Shaping a minibinder against an actinobacterial integration host factor

An arginine on a loop of the target, the second of two in a row, meets three acidic side chains of the starting binder. The target is the actinobacterial-type integration host factor from Atopobiaceae, possibly a single domain of it, and the binder is a 79-residue miniprotein with three helices. All structures here are computer-generated, and all effects on binding are predicted from them rather than measured.

Target sequence: MEENTNRYKLPVLSEEERTAALAKAVAAREARRQALDEVRAGTLDAEASLDDPRLRSCKVFMWLRAFPGIGTAKADAIMRKARIKPSRRVRGLGARQRVEVLEALEARRAGR

Starting binder: QLFFKSEEDLYYEMEKQMNKLEKLADEQPIIPDDDDPNSPFVVLEKIEDIFDEEMPEEPKQLEVFQVRFEDFLDKYIDP

Here is the predicted structure of the unmutated complex.
């Protein structure tokens, strides 16, 4: 006879709650994809995207590569210069790192 | 040993843990301490990695996902 082995005391969920949890997870991924598409299209600028709740959990590396003309090598260079950990997500950027990244993106835009 | 009987139960608990960690991380200094393995910011990044890697656009194996999340719970939530 298997007893309750849930060490974390899982809540008893209604079928509605179970379905909603999955849908919310899927919707969060779609929202992030849409935000990245807006960055690629130029309809969501860099500073606004740093405060966009759809992108808080997005890897900085993935976010940077959404900007036109920024591929793997340039995104990596920006992160190394700003001393951003490779696994860092947008939420984890400190004030100084945000300034440095925005300056790098602006310099790229100006042709520098 | 696998706790979760369905994908939905797994996502619900994962979202609950991520929300808790996000609130704790928001209460901390702007620059997290990357050397503190117990920092809510560091722990949050680990669960987010699991979420992103195990929730691709393609179907995923629930068993692999569940094992990774259970290991996370054992290490960081209820060690």
């Amino acid at each position: 006879m298997e007893e309750n082995t849930n060490r974390y005391k899982l809540p008893v969920l209604s079928e509605e709650e179970r379905t909603a949890a999955l849908a919310k997870a899927v919707a969060a991924r779609e929202a992030r994809r849409q935000a990245l598409d807006e960055v690629r299209a130029g309809t969501l600028d860099a500073e606004a995207s740093l405060d966009d709740p759809r992108l808080r959990s997005c890897k900085v590396f993935m976010w940077l590569r959404a900007f036109p003309g920024i591929g793997t090598a340039k995104a990596d260079a920006i992160m190394r210069k700003a001393r951003i950990k490779p696994s860092r997500r947008v939420r984890g950027l400190g004030a100084r790192q945000r300034v440095e990244v925005l300056e790098a993106l602006e310099a790229r835009r100006a042709g520098r | 040993q696998l706790f979760f009987k369905s994908e939905e139960d797994l996502y619900y608990e994962m979202e609950k843990q991520m929300n808790k960690l996000e609130k704790l991380a928001d209460e901390q200094p702007i620059i997290p301490d990357d050397d503190d393995p117990n920092s809510p910011f560091v722990v949050l990044e680990k669960i987010e990695d699991i979420f992103d890697e195990e929730m691709p656009e393609e179907p995923k194996q629930l068993e692999v996902f569940q094992v990774r999340f259970e290991d996370f719970l054992d290490k960081y939530i209820d060690p």

The binder's first helix lies along the target's L13, R18, A21 and L22, and reaches its R56. The second helix faces the target's R29 and R32 and the stretch from R88 to G92, which includes that arginine, R89. Each round mutates the working design, the best binder so far, and is judged against it.

Carrying F41L+D74E, the binder is predicted to bind better than the starting design. Leucine, smaller and more flexible than phenylalanine, keeps the second helix packed against the target's R91 and G92. On the third helix, E74 gives up the salt bridge that aspartate made with target R7. These contacts do not explain the gain, but both mutations enter the working design.

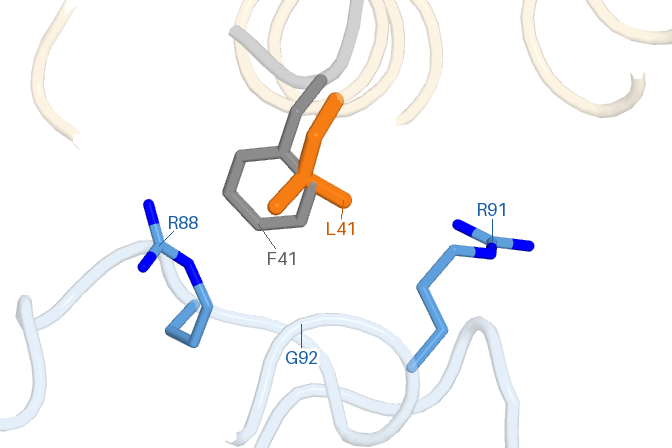
F41L beside target R88, R91 and G92, with the old side chain gray, the new one orange and target residues blue. In every panel, a dashed line is a polar contact in that particular model; the description keeps to bonds found in a majority of the models.

With E8R alone, modelled binding rises, and the mutation is kept. The glutamate rested against target R18, whereas the arginine only grazes target L13, E17 and A21. The pose shifts, and the binder's E7 gains a salt bridge with target R18 and a hydrogen bond to the backbone of target L13. The benefit may therefore come indirectly, through repositioning of the first helix.

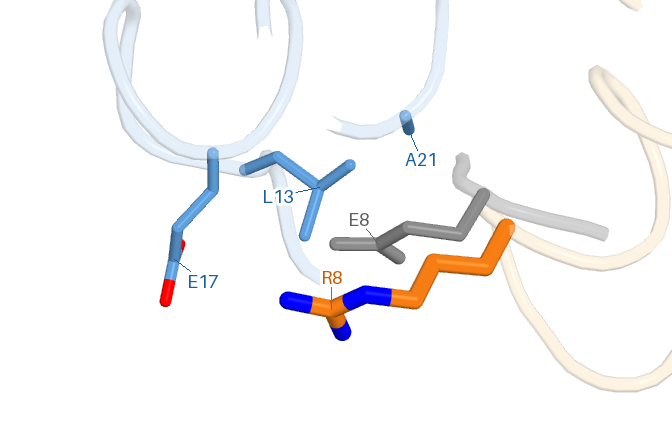
E8R near target L13, E17 and A21, with the old binder laid onto the new pose.

Variant P56D+D78F is predicted to preserve affinity, so the working design stands. D56 forms a salt bridge with target R29 where proline had no stable partner, and position 78 engages the target in neither form. The binder's E7 loses its contacts as the pose moves, perhaps offsetting the new charge pair.

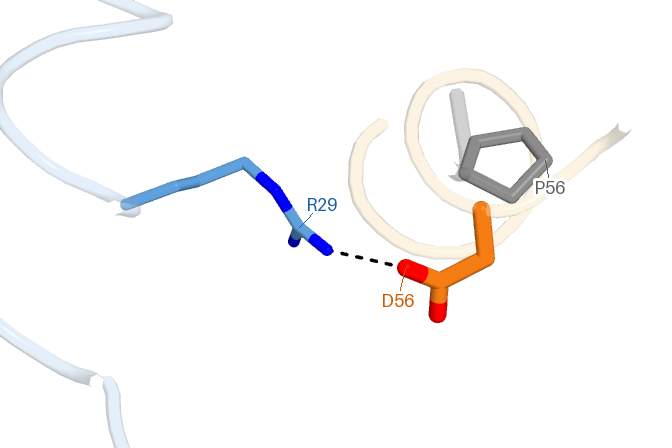
P56D beside target R29.

Carrying L2M+Q66H, the binder is greatly impaired in predicted binding. Methionine lies against target Y8, which leucine only brushed, but histidine abandons the glutamine's packing on target L10. The pose shifts and binder E7 again detaches. The size of the loss is not obvious from these changes, and the pair is discarded.

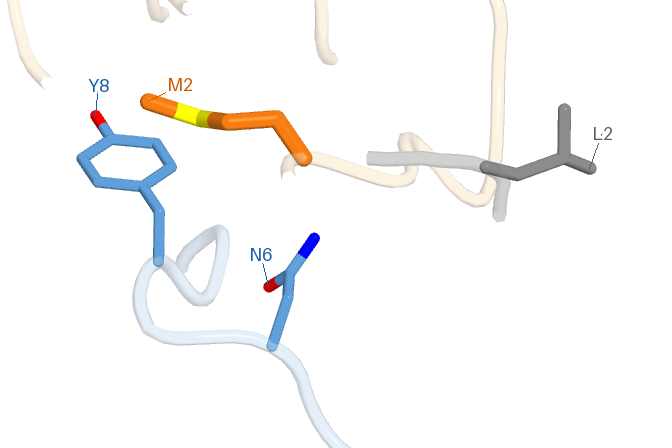
L2M near target N6 and Y8.

With E7Q+D26W, binding drops in the model. Neutral Q7 retains none of the glutamate's contacts with target L13 and R18, and bulky W26 scarcely reaches target R56, with which aspartate formed a salt bridge. Removing two negative charges from a basic surface plausibly accounts for the decline, and neither mutation is kept.

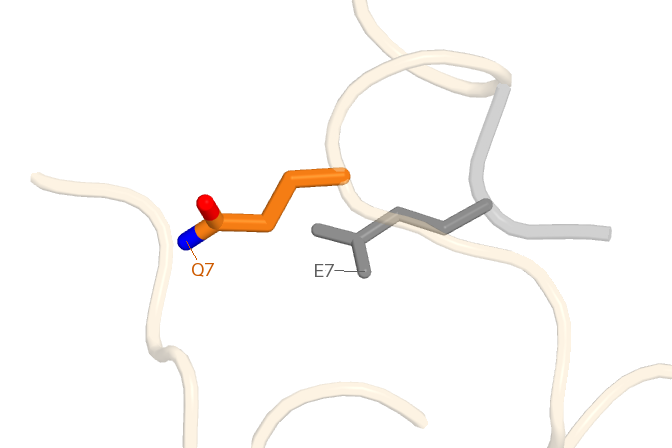
E7Q, with no target residue close enough to be drawn.

Variant R8E+L41F, which restores two starting residues, lowers predicted affinity and is set aside. E8 lies against target R18 and L22, making more contact than the arginine did, while binder E7 loses its hold on target L13 and R18. F41 only skims target R91, whereas leucine fitted against both R91 and G92.

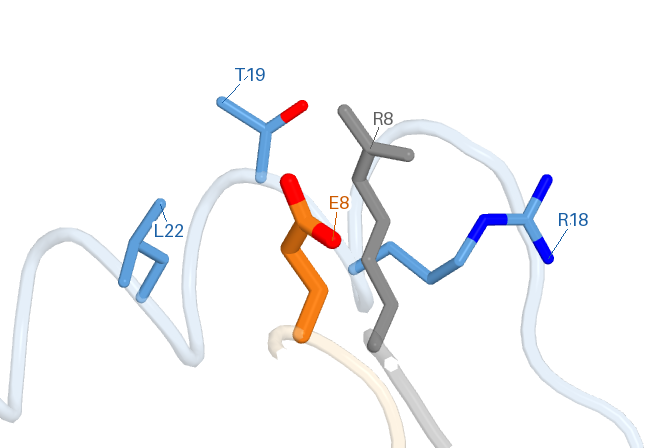
R8E near target R18, T19 and L22.

Carrying L41F+D78F, the binder is predicted to bind far more weakly. The leucine against target R91 and G92 is replaced, as is an aspartate with no regular partner. The variant cannot be placed reliably on the target, so its contacts are unknown, and it is dropped.

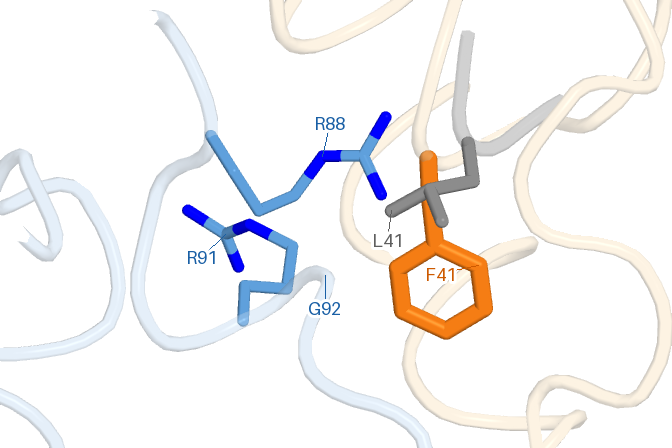
L41F beside target R88, R91 and G92.

With Y11I+L41F, modelled binding falls sharply, again without a trustworthy pose. The tyrosine had covered target L13, R18, A21 and L22 and made a hydrogen bond to R18, which isoleucine's side chain cannot do. Still, three consecutive losses share L41F, suggesting that the rigid ring fits less well than leucine beside target R91 and G92. The working design is unchanged.

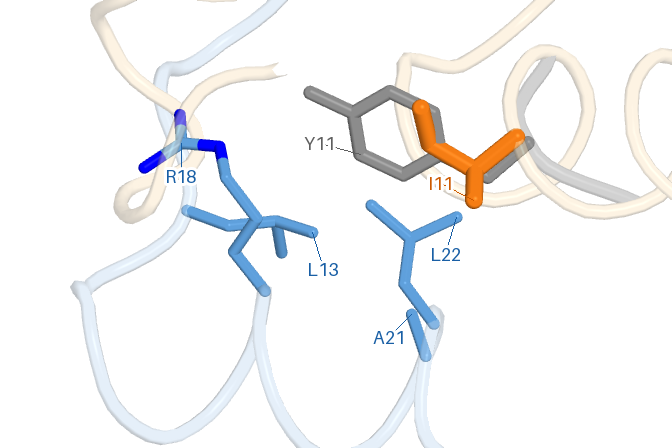
Y11I near target L13, R18, A21 and L22, with the variant laid onto the earlier pose.

Variant F51Y+M55T leaves predicted affinity about level and is not adopted. Y51 stays against target A25 and makes a backbone hydrogen bond to target R29, but loses the phenylalanine's contact with target L22. The short, polar T55 also leaves L22, where methionine had rested. In the shifted pose binder E7 meets that leucine instead, which may compensate.

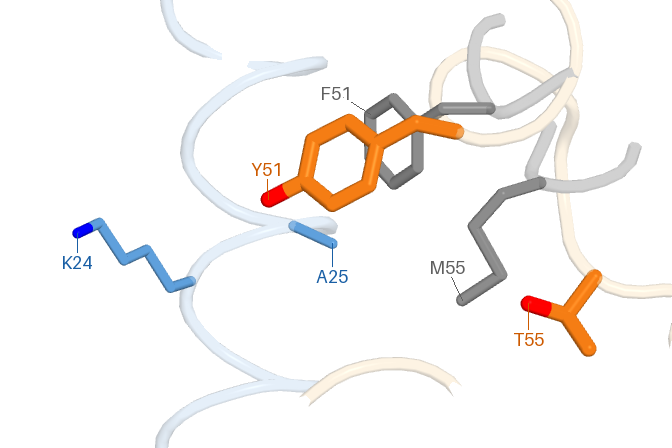
F51Y+M55T near target K24 and A25.

Carrying Y11I+P56D, the binder improves in predicted binding, and both mutations join the working design. Isoleucine keeps the nonpolar part of the tyrosine's footprint, target A21 and L22, while D56 again pairs with target R29. The pose shifts, bringing binder L2 onto target L10 and binder R8 into a salt bridge with target E15. Neither mutation is tested alone, but the tyrosine is evidently dispensable here.

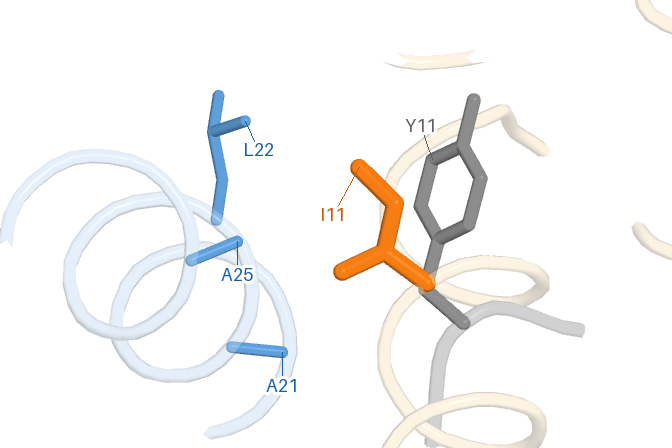
Y11I beside target A21, L22 and A25.

With D26I+E45Y, computed binding drops steeply, and the pair is rejected. The two acids had formed salt bridges with target R56 and R88, respectively, and neither replacement is charged. Losing both pairings is a likely cause, although there is no dependable pose to confirm it.

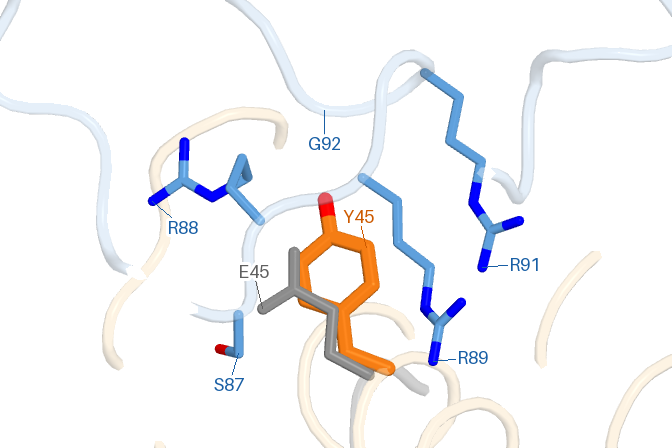
E45Y near target S87, R88, R89, R91 and G92.

Variant Y12M+D49T is predicted to lower affinity greatly and is not kept. Methionine covers target L13 and A21 just as tyrosine did. Threonine, however, offers only a hydrogen bond to target R89, where aspartate made salt bridges with both K59 and R89. The lost charge is the more visible suspect, though the first helix also sheds contacts at binder R8 and D9.

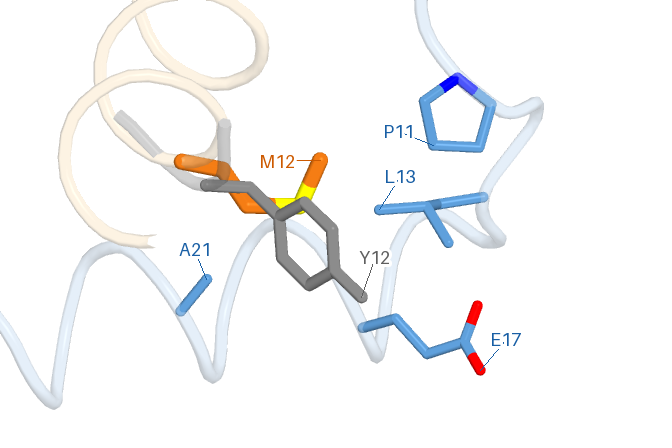
Y12M near target P11, L13, E17 and A21.

Carrying F3W+E22W, the binder is essentially unchanged in predicted binding, and the working design stays. W3 loses the phenylalanine's faint contact with target L10. W22 gives up salt bridges with target R56 and R91 and merely grazes target R7. Because the binder adopts a different pose, the tie says little about the value of those bridges in the previous arrangement.

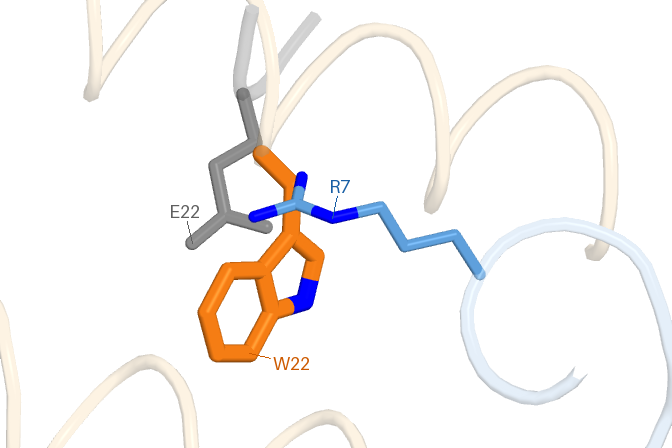
E22W near target R7.

With L41I+E48V, binding declines in the model, so neither mutation is retained. Isoleucine, branched close to the backbone, hardly meets target R91 and G92. Valine still lies against target R89 but cannot reproduce the glutamate's salt bridges with R89 and R91. The binder's E22 also loses its bridges, so looser packing and poorer charge matching may both contribute.

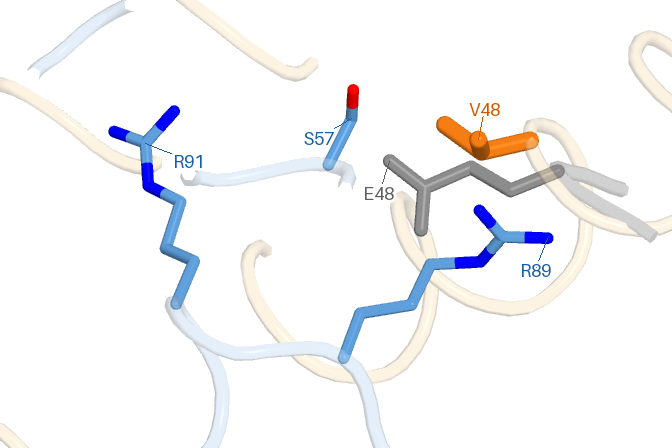
E48V near target S57, R89 and R91.

Variant L41H+E45N has much lower predicted affinity and is discarded. The polar histidine makes no lasting contact where leucine rested on target R91 and G92. Asparagine exchanges the glutamate's packing and salt bridge with target R88 for hydrogen bonds to target S87 and R89, apparently a poor substitute on so positive a loop.

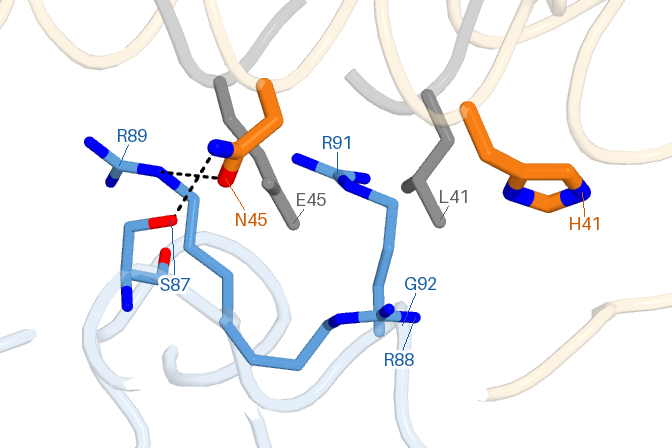
L41H+E45N near target S87, R88, R89, R91 and G92.

Carrying R8E+L41Q, the binder is predicted to bind about as well as the working design, which remains in place. E8 keeps the packing on target R18 and L22 while giving up the arginine's polar links to target E15 and T19. Q41 touches target R88, R91 and G92 only lightly. Either both mutations are tolerated or their effects cancel.

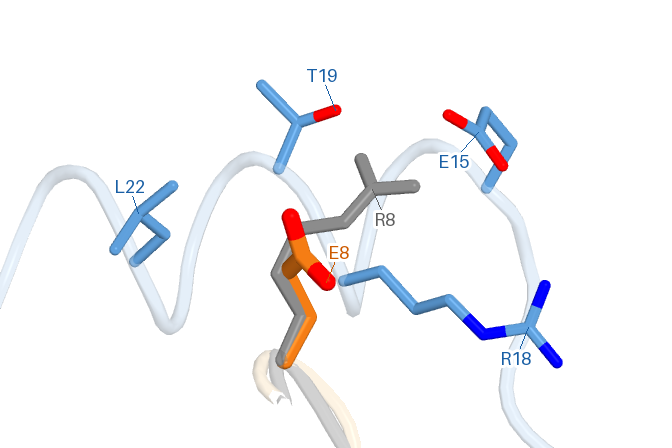
R8E near target E15, R18, T19 and L22.

With R8E+D78F, modelled binding rises, and this variant becomes the working design. E8 again lies against target R18 and L22, and binder S6 gains a hydrogen bond to R18. Near the binder's C terminus, F78 settles against target T5 and Y8, whereas aspartate had rested on target R7. A ring suits a tyrosine neighbour, but D78F brought no gain in its earlier pairings, so any benefit probably depends on context.

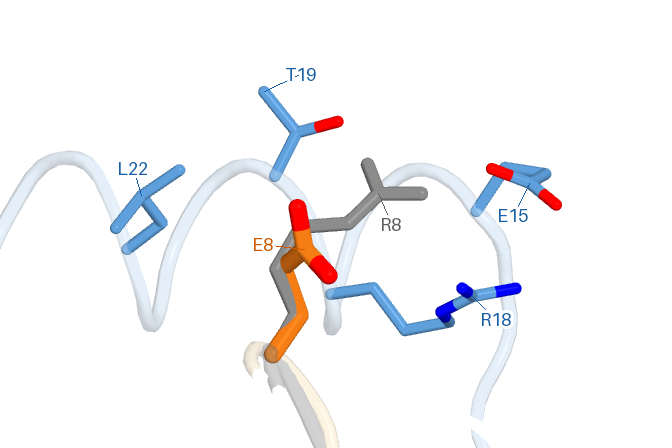
R8E beside target E15, R18, T19 and L22.

Variant L41Y+E48Q lowers predicted affinity and is not adopted. Tyrosine maintains the packing on target R91 and G92. Glutamine, nearly the same shape as glutamate, stays against target R89 but forms no salt bridge with it or with R91. As with E48V, the missing charge is a plausible cause, although position 41 changes in both cases.

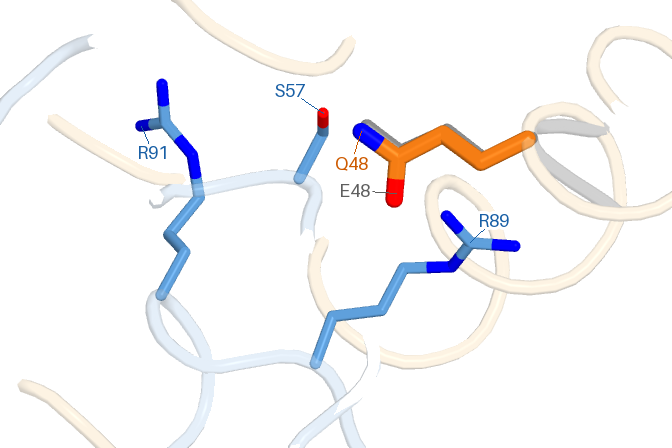
E48Q near target S57, R89 and R91.

Carrying L44V+E45D, the binder is severely impaired in predicted binding and has no credible pose, so the pair is dropped. Leucine had lain against target R91, and glutamate had paired with target R88. Both replacements are shorter and less favorable in a helix. Since aspartate keeps the charge, reach or helix stability may matter here as well.

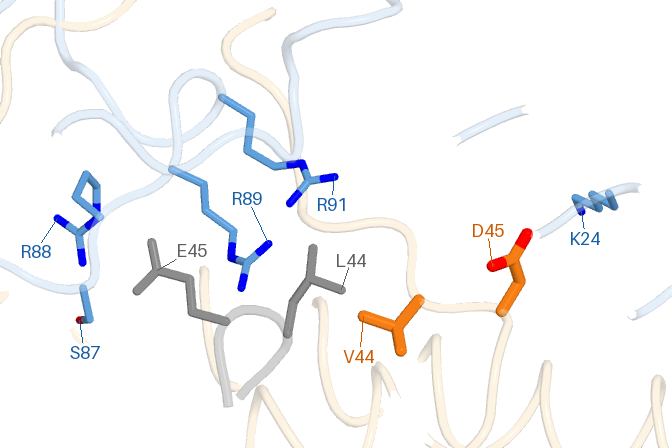
L44V+E45D near target K24, S87, R88, R89 and R91, with the variant laid onto the earlier pose.

The best design overall is the one produced by R8E+D78F. It differs from the start by Y11I+F41L+P56D+D74E+D78F, with position 8 back at glutamate. Its predicted binding is far better than that of the starting binder, and its interface is modelled with confidence.

Final binder: QLFFKSEEDLIYEMEKQMNKLEKLADEQPIIPDDDDPNSPLVVLEKIEDIFDEEMDEEPKQLEVFQVRFEDFLEKYIFP

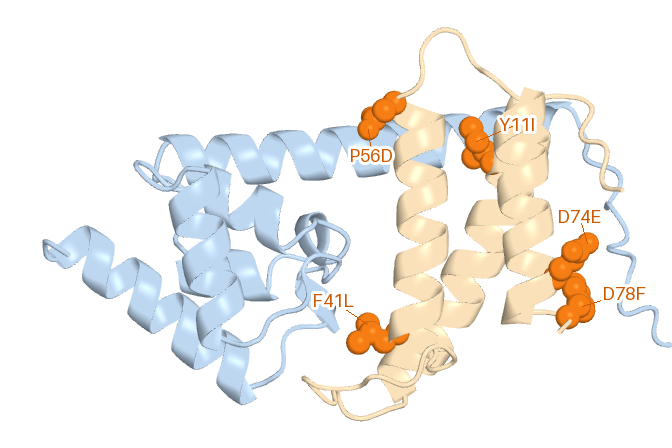
The final complex, with the target pale blue, the binder pale orange and side chains that differ from the start as orange spheres.

For this target, the predictions favor an acidic second helix. The binder's E45 pairs with target R88, E48 with R89 and R91, D49 with K59 and R89, D52 with R29, R32 and R89, and D56 with R29. From the first helix, binder E22 and D26 reach target R56. Beside these charges, the models favor leucines at binder positions 41 and 44, lying against target R91.

The other end of the interface calls for nonpolar packing: binder I11 and Y12 on target A21, Y12 also on L13, and binder L2, F4, L73 and F78 around target Y8 and L10. The binder's S6, E8 and D9 surround target R18, although position 8 accepts either charge, depending on context.

The predictions argue against neutralizing binder positions 26, 45, 48 or 49, shortening 44 and 45 together, or placing a ring at 41. Because these mutations were all tested in pairs, the advice is firmest where a loss recurs with different partners, as it does for phenylalanine at 41 and for replacements of E45.